User: The target is an L,D-transpeptidase from Beijerinckiaceae.

Target sequence: MRNGVRCGGSGFFSGVLKPDVLKSRAGAALRAAAATLAAAAAGPAASRDLVPFPHAYPAGVIVIRQGERMLYFVAGEGRAIRYRVAVGRTGRGWLGETFIEGKYLRPSWTAPADVRRDHPGVARFIPGGSPRNPMGAAALMLGRDELAIHGTSKAMRKSIGAAASYGCIRMYDEDVVDLFGRVRVGTRVVALP

Starting minibinder: MEYKLIGYKKALDPNGNPVYVFAFYDPDDPDIVIYVYLIDLNGDGIPDNWSVEERPKRRRRRR

Here is the predicted structure of the unmutated complex.
Amino acid sequence: MRNGVRCGGSGFFSGVLKPDVLKSRAGAALRAAAATLAAAAAGPAASRDLVPFPHAYPAGVIVIRQGERMLYFVAGEGRAIRYRVAVGRTGRGWLGETFIEGKYLRPSWTAPADVRRDHPGVARFIPGGSPRNPMGAAALMLGRDELAIHGTSKAMRKSIGAAASYGCIRMYDEDVVDLFGRVRVGTRVVALP
Amino acid sequence: MEYKLIGYKKALDPNGNPVYVFAFYDPDDPDIVIYVYLIDLNGDGIPDNWSVEERPKRRRRRR
């Protein structure tokens, strides 16, 4: 047990937390993550709805219609949850199959080498949770070409529904957090025109 | 269901901030490891930020 002064026990100097205290904080972070997912599920769904989806994809597949600027999570029984998205601008769209390779809540962002070269003043690394982080509240990393389905910074919310990205799929933060709770690593992702 | 801690390490982020990484099994999916990152952004030894990552357990995957 630790208190405001150094009492008992051997260990590290002041300012270095013991693993037991750090484990308790990790548990708190997991509870915060669960609360974020629950709040997204309970919050307003103005940008998403359950729609007929009469296409032969198994439940649990993500289908992206690049031309519609819509993402569908197949719920089964001819239905899907539809989300409005931003897609790649002309020449940046991608088609075909991939899968969710990893899932992040509050992803960090590292500026790619090309971005740093073109914009030398850009921050090289932005921690997760920052309002300036372009990945927003969550990211679903795809198994190709460093693409992702991710949220937005507050400033970039207005791009949703546009063909404005370099190929990644942008979602409102509340929507990507909702989708995060529905998908697994390995979920199939299919991009169509 | 309670998360079961399976690993712990200390690392640095690209800005040199200390990061404390905890690995847990997902109680609902035994094939998934949940990583909790606690980040000390101000350098005082007390983490003030967090992120969570879900990745497959190190299993063989079909190609």

Reply: All structures and outcomes here come from computation, with none measured by experiment.

User: What is the expected binding outcome of Leu5Ile/Asn15Phe in the binder?

Reply: Probably greatly diminished binding. In the starting design, loop residues Leu5 and Asn15 rest against target Lys23 and Phe125, respectively. The variant has no reliable placement on the target, so the contacts cannot show which swap is responsible.

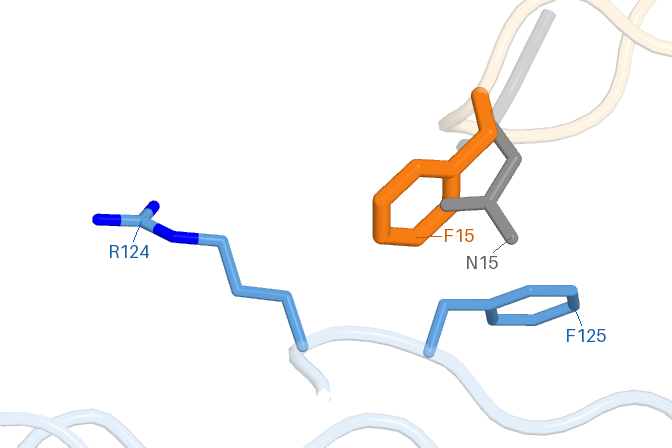
Asn15Phe, overlaid on the earlier pose near target Arg124 and Phe125, with the old side chain gray, the new one orange and target residues blue. Dashes in these pictures mark polar contacts in a single prediction; the description keeps to bonds found in a majority of the models.

User: If the Leu5Phe/Arg58Asp variant were made, would it be predicted to lose grip?

Reply: No, its predicted grip tightens, and it becomes the running best. Phe5 keeps the contact with target Lys23, perhaps offering a broader surface to the lysine's hydrocarbon stem, and binder Val52 now reaches target Leu30. Helix position 58 has no lasting target contact with either side chain. Either swap could be behind the gain.

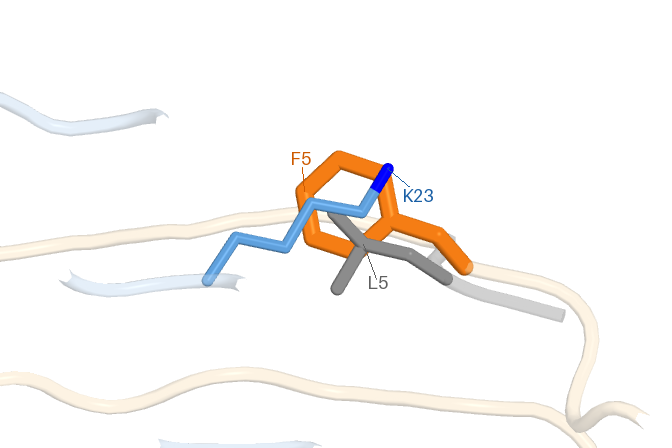
Leu5Phe beside target Lys23.

User: Say whether Tyr8Leu/Leu41Ile/Glu54Asp/Arg55Tyr hurts or helps predicted binding.

Reply: It hurts badly, leaving no dependable pose. In the running best, Tyr8 touches target Pro19, Leu41 touches target Pro127, and Arg55 grazes target Glu101 and Val185. Glu54, in the binder's fourth strand, makes both a backbone hydrogen bond and a salt bridge with target Lys103. The shorter aspartate might reach that lysine poorly, but it is only one suspect.

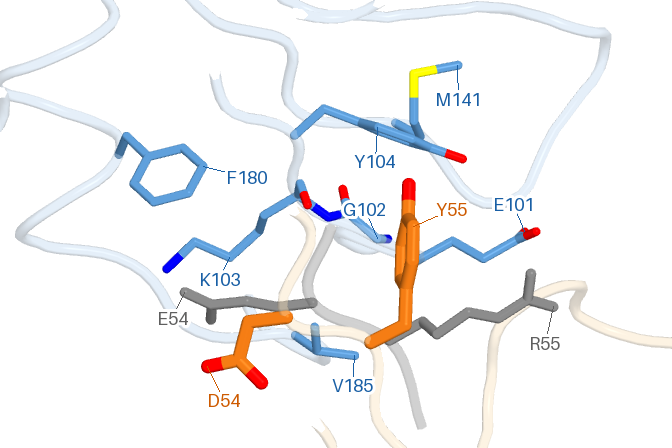
Glu54Asp/Arg55Tyr, overlaid on the earlier pose near target Glu101, Lys103, Tyr104 and Val185.

User: Claim: Glu2Met/Pro14Leu/Asp29Glu/Glu54Arg is a better binder than the running best. Agree or disagree?

Reply: Disagree; it is predicted to bind worse. Arg54 keeps the backbone bond to target Lys103 but replaces the salt bridge with a probably repulsive pairing of positive charges. Leu14 adds target Gly4, Arg6 and Thr110, Glu29 settles against target Arg184, and position 2 stays out of contact. The binder shifts, with Phe5 moving to target residues 15–17 and Tyr3 and Tyr20 losing target Leu30 and Leu22.

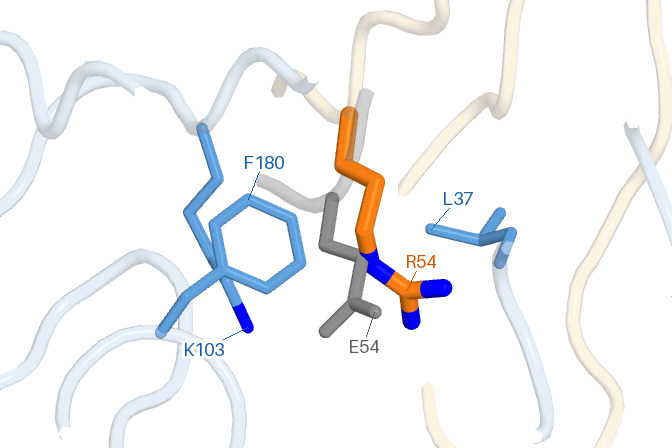
Glu54Arg near target Leu37, Lys103 and Phe180.

User: Would ordering Asn15Leu/Tyr37Leu/Glu53Gln give me a better binder than I have now?

Reply: Yes, a better one by prediction, and these swaps carry forward. Where Asn15 meets only target Phe125, Leu15 also reaches Pro127, a plausible nonpolar match. Gln53 still lies against target Tyr104, though without the glutamate's hydrogen bond. Position 37, in the third strand, stays off the target. The credit cannot be divided among them.

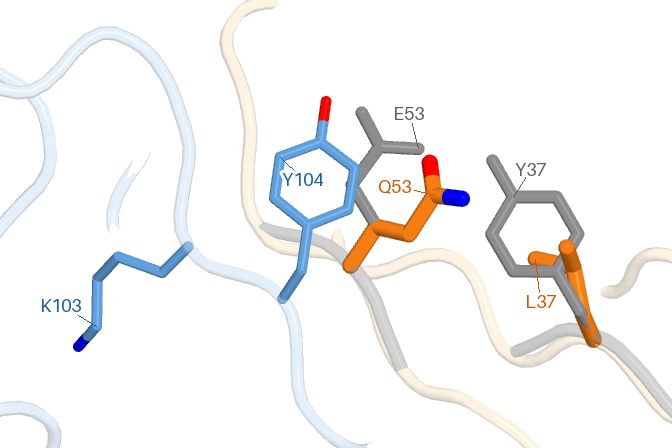
Glu53Gln/Tyr37Leu, with target Lys103 and Tyr104.

User: Good or bad for predicted binding: Phe5Leu/Tyr8Thr/Pro14Ala/Asn49Met?

Reply: Very bad. Asn49, in the fourth strand, hydrogen-bonds to target Arg106 and the backbone of target Gly128. Methionine's side chain cannot replace those bonds and merely leans on Gly128, a likely cost. Leu5 and Ala14 keep target Lys23 and Phe125, while Thr8 loses a faint touch on target Leu22.

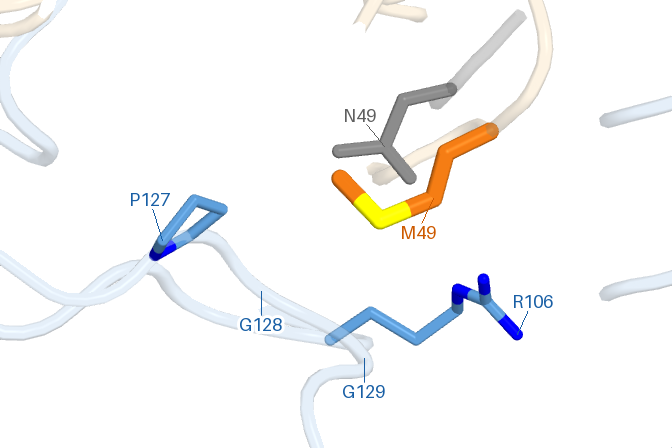
Asn49Met near target Arg106, Pro127 and Gly128.

User: What is the expected binding outcome of Leu15Asn/Gly45Tyr?

Reply: Probably much weaker binding. Asn15 gives up target Pro127. Binder Gly45 makes a backbone hydrogen bond with target Leu17, whereas Tyr45 only brushes target Phe13, Gly15 and Leu17, and the binder moves. This loop may need glycine's small size or backbone freedom.

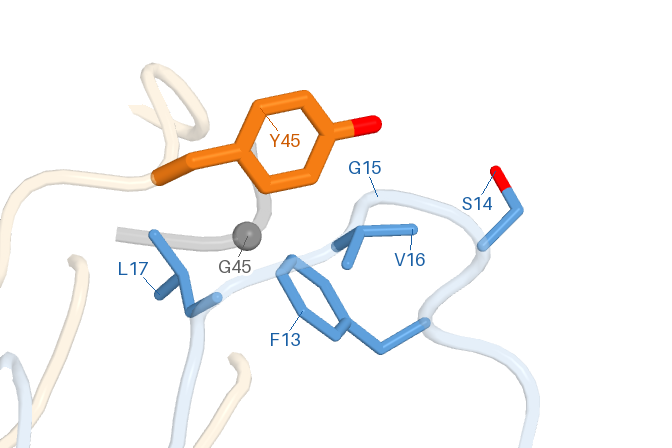
Gly45Tyr beside target residues Phe13 to Leu17.

User: Would Tyr3Asn/Leu15Tyr/Phe24Ile be expected to lose grip on the target?

Reply: Yes, its predicted grip loosens greatly, and it adopts a different pose. Asn3 loses target Leu30 and hardly reaches Arg31. In the second strand, Ile24 keeps target Leu30 but trades Ala26 for Arg31, while Tyr15 trades target Pro127 for Thr110. Removing the aromatic rings at 3 and 24 may leave the target helix poorly covered.

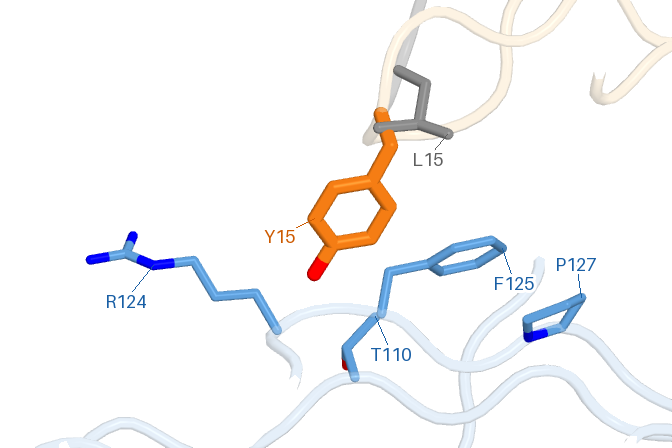
Leu15Tyr near target Thr110, Phe125 and Pro127.

User: Say whether Ile46Val/Asn49Gly/Gln53Glu hurts or helps in the predictions.

Reply: It hurts severely, and no credible pose emerges. Valine shortens the loop side chain touching target Leu17, and glycine removes the amide that bonds to target Arg106 and Gly128. Glutamate at 53 sits against target Tyr104 in earlier designs, so the other swaps seem likelier causes.

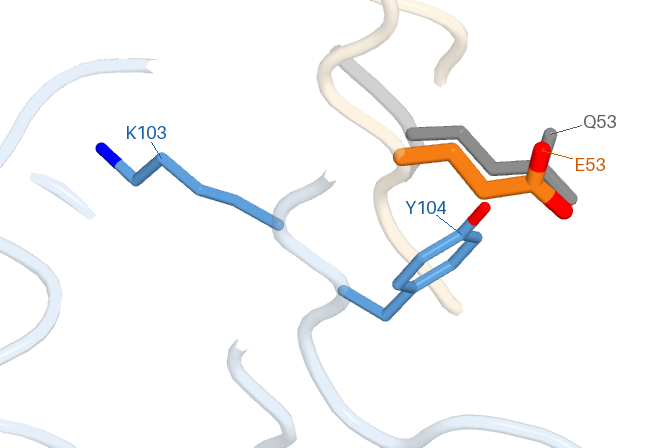
Gln53Glu beside target Lys103 and Tyr104.

User: Claim: Phe22Gln/Pro47Ala/Glu54Pro beats the running best. Agree or disagree?

Reply: Disagree; predicted binding is far worse, with no trustworthy placement. Binder Phe22 normally covers target Leu22, Lys23 and Ala26, and binder Pro47 also meets target Leu22, so both swaps remove nonpolar surface. Proline at 54 lacks a backbone NH and could disrupt strand pairing with target Lys103.

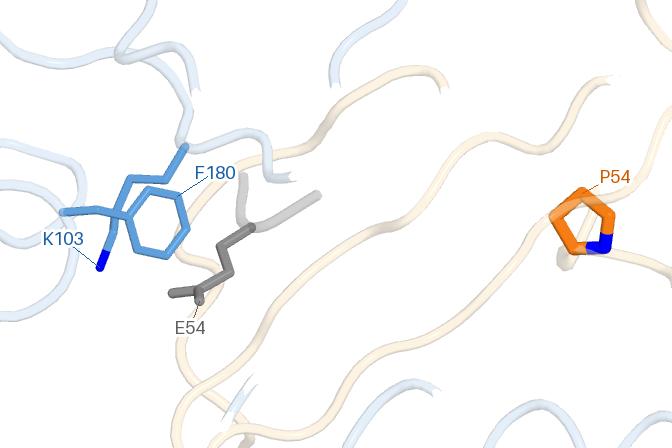
Glu54Pro, overlaid on the earlier pose near target Lys103 and Phe180.

User: Would ordering Leu38Tyr/Ser51Met/Val52Asp/Gln53Tyr get me a better binder?

Reply: No, a much worse one by prediction, without a convincing pose. Binder Val52 pairs its backbone with target Leu105 and touches target Leu30, an oily setting that probably disfavors aspartate. Tyrosine may crowd the spot where Leu38 fits against target Leu22, Arg25 and Ala26. The other swaps enlarge side chains facing target Arg106 and Tyr104.

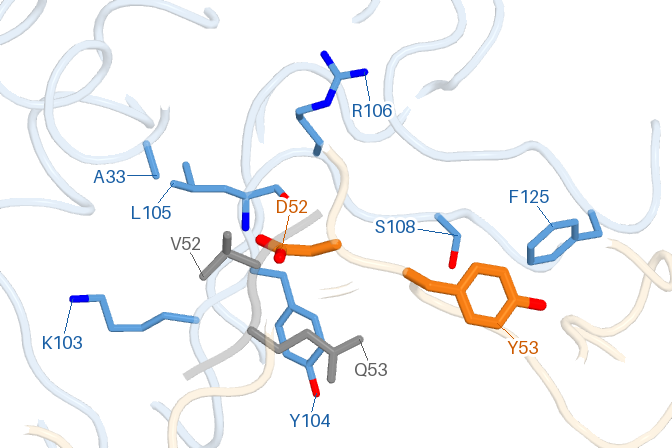
Val52Asp/Gln53Tyr, overlaid on the earlier pose near target Tyr104, Leu105 and Arg106.

User: Good or bad for predicted binding: Tyr8His/Tyr20Trp/Arg55Gln?

Reply: Bad. Gln55 gains a hydrogen bond to target Tyr104, which Arg55 only skims. However, Trp20 in the second strand keeps target Leu22 while losing Val16, His8 slips off target Leu22, and the binder shifts. The new bond apparently does not offset the other changes.

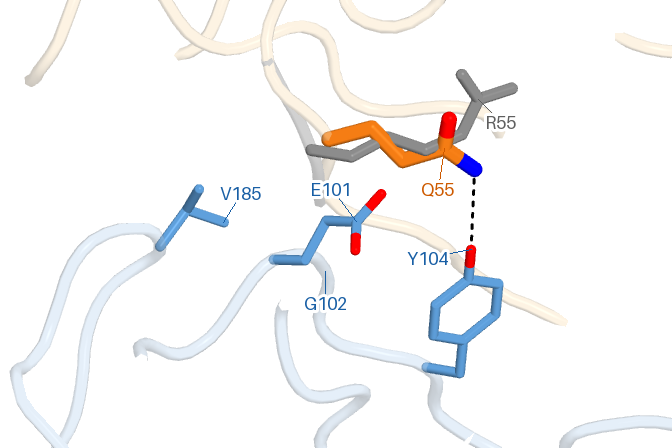
Arg55Gln near target Glu101, Tyr104 and Val185.

User: What is the expected binding outcome of Leu15Lys/Tyr20Phe/Phe24His/Glu54Asn?

Reply: Probably sharply diminished binding, with no reliable pose to inspect. Lys15 puts a charge where leucine meets target Phe125 and Pro127, and His24 brings polarity to the position facing target Ala26 and Leu30. Asn54 cannot form the salt bridge with target Lys103, and Phe20 drops a hydroxyl near target Val16 and Leu22. Any of these might contribute.

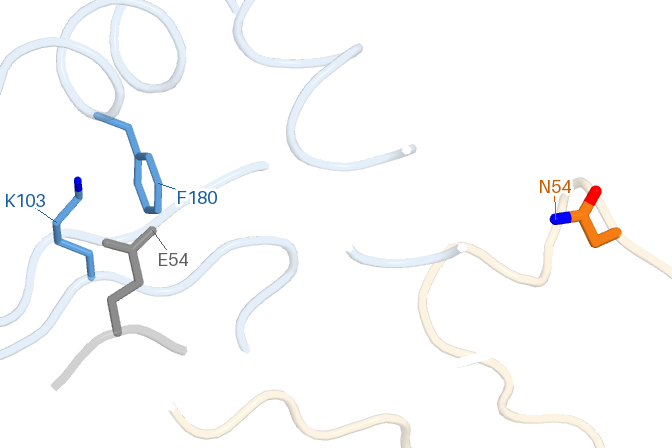
Glu54Asn, overlaid on the earlier pose near target Lys103 and Phe180.

User: If Ser51Ala/Arg59Pro were made, would its modelled grip loosen?

Reply: No, its predicted grip stays about the same, and the running best stands. Ala51 touches target Arg106 as serine does, suggesting the hydroxyl is dispensable. Pro59 loses the binder helix's salt bridge to target Glu101, while binder Trp50 picks up target Leu105.

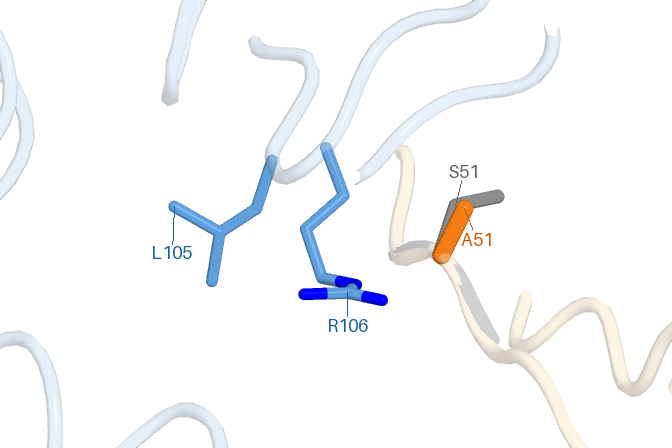
Ser51Ala beside target Leu105 and Arg106.

User: Say whether Leu38Ile/Asn49Val hurts or helps predicted binding.

Reply: It hurts a great deal. Val49 loses the hydrogen bonds to target Arg106 and Gly128, again suggesting that asparagine's amide matters. Ile38 keeps target Arg25 and Ala26 but misses Leu22. As the binder shifts, its Leu41 leaves target Pro127 and its Pro47 moves from target Leu22 to Arg25.

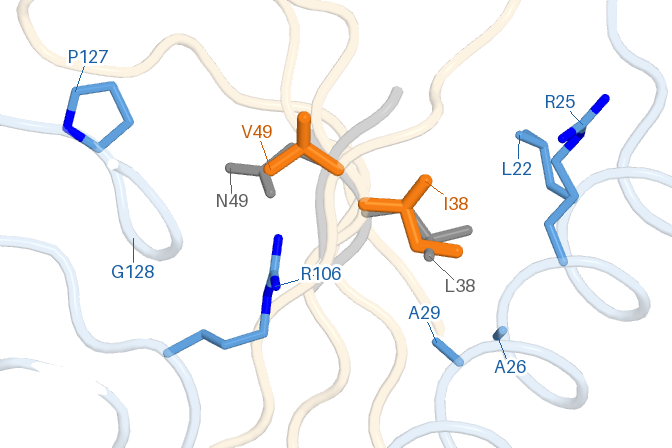
Leu38Ile/Asn49Val near target Leu22, Arg25, Arg106 and Gly128.

User: Claim: Pro14Leu/Leu15Asp binds better than the running best. Agree or disagree?

Reply: Disagree; it is predicted to be about equal and is not kept. Leu14 adds target Thr110 alongside Phe125, while Asp15 keeps Phe125 but loses Pro127. The effects may cancel, and position 15 evidently need not be nonpolar in this combination.

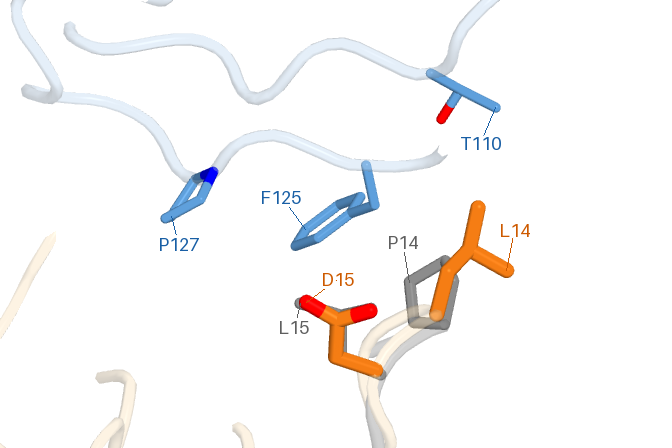
Pro14Leu/Leu15Asp near target Thr110, Phe125 and Pro127.

User: Would ordering Asp13Leu/Ile46Ser/Trp50Gly/Ser51Trp give me a better binder?

Reply: No, a far worse one by prediction, with no dependable placement. Binder Trp50 spans target Ala29, Ala32, Ala33 and Arg106. Glycine removes that surface, and a tryptophan at 51 probably cannot substitute because neighboring strand side chains point opposite ways. The remaining swaps alter residues touching target Phe125 and Leu17.

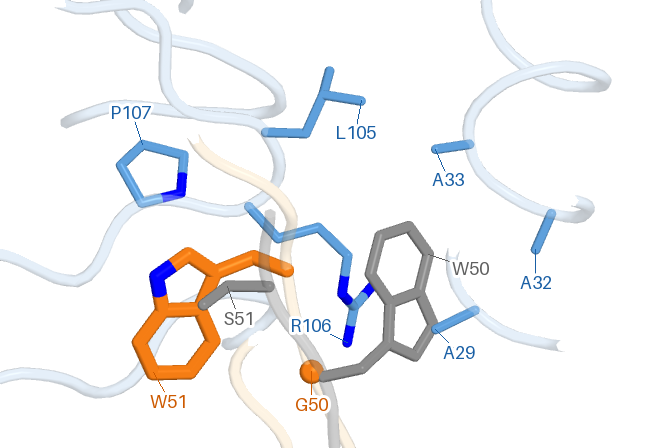
Trp50Gly/Ser51Trp, overlaid on the earlier pose near target Ala29, Ala32, Ala33 and Arg106.

User: Good or bad for predicted binding: Tyr8Ser/Tyr25Gln/Leu41Glu/Glu54Trp?

Reply: Good, and it becomes the running best. Trp54 gives up the salt bridge but keeps its backbone bond and side-chain contact with target Lys103, and extends to target Leu105 and Phe180. That nonpolar contact plausibly outweighs the lost charge pair, though the swap is not tested alone. Glu41 still meets target Pro127, while Ser8 and Gln25 stay off the target. Binder Ile34 gains target Leu30, and Trp50 loses target Ala29.

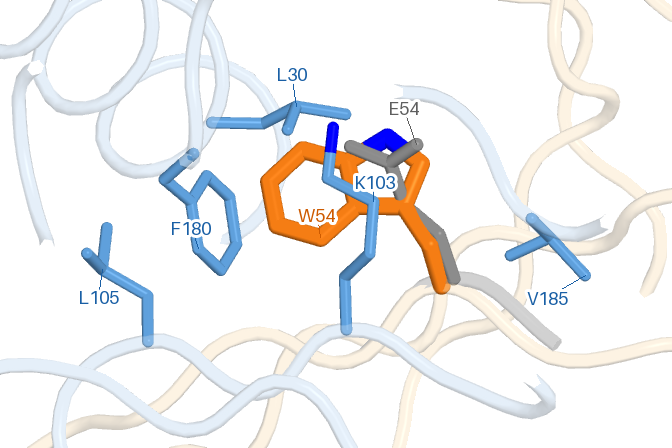
Glu54Trp near target Lys103, Leu105 and Phe180.

User: Which design is best overall?

Reply: The one from that round, which is predicted to bind far better than the start and has a confidently modelled interface. It carries Leu5Phe/Tyr8Ser/Asn15Leu/Tyr25Gln/Tyr37Leu/Leu41Glu/Glu53Gln/Glu54Trp/Arg58Asp.

Final sequence: MEYKFIGSKKALDPLGNPVYVFAFQDPDDPDIVIYVLLIDENGDGIPDNWSVQWRPKDRRRRR

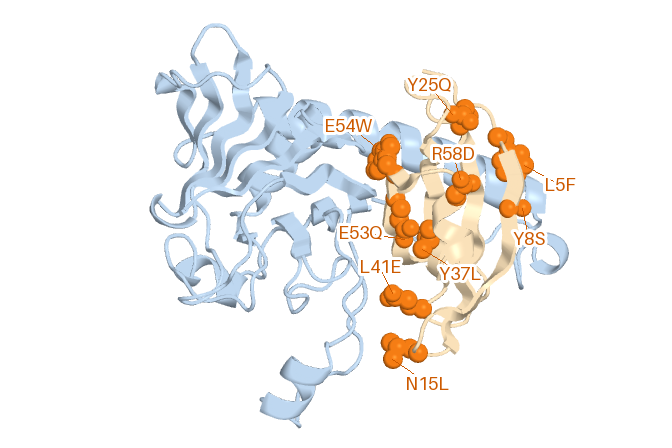
The final complex, with the target pale blue, the binder pale orange and side chains that differ from the start as orange spheres.

User: What does this target want from a binder?

Reply: The predictions favor a strand that pairs with target residues 103–106 through the backbone of binder positions 50, 52 and 54. Along it, they favor Asn49 for hydrogen bonds to target Arg106 and Gly128, Trp50 against Arg106, and nonpolar Val52. At 54, glutamate suits target Lys103, but the best design has tryptophan reaching Leu105 and Phe180.

They also favor nonpolar cover for the target helix around Leu22, Lys23, Ala26 and Leu30, supplied by binder aromatics at 3, 5, 20, 22 and 24 and by Ile34, Val36 and Leu38. Binder Gly45 and Ile46 hold target Leu17, and binder positions 13–15 meet target Phe125, with some latitude in side chain.

Since every round combines swaps, the cautions are inferences. The predictions disfavor replacing Asn49, putting bulk at 45, removing the rings at 22, 24 or 50, burying a charge at 52, and placing proline or a positive charge at 54.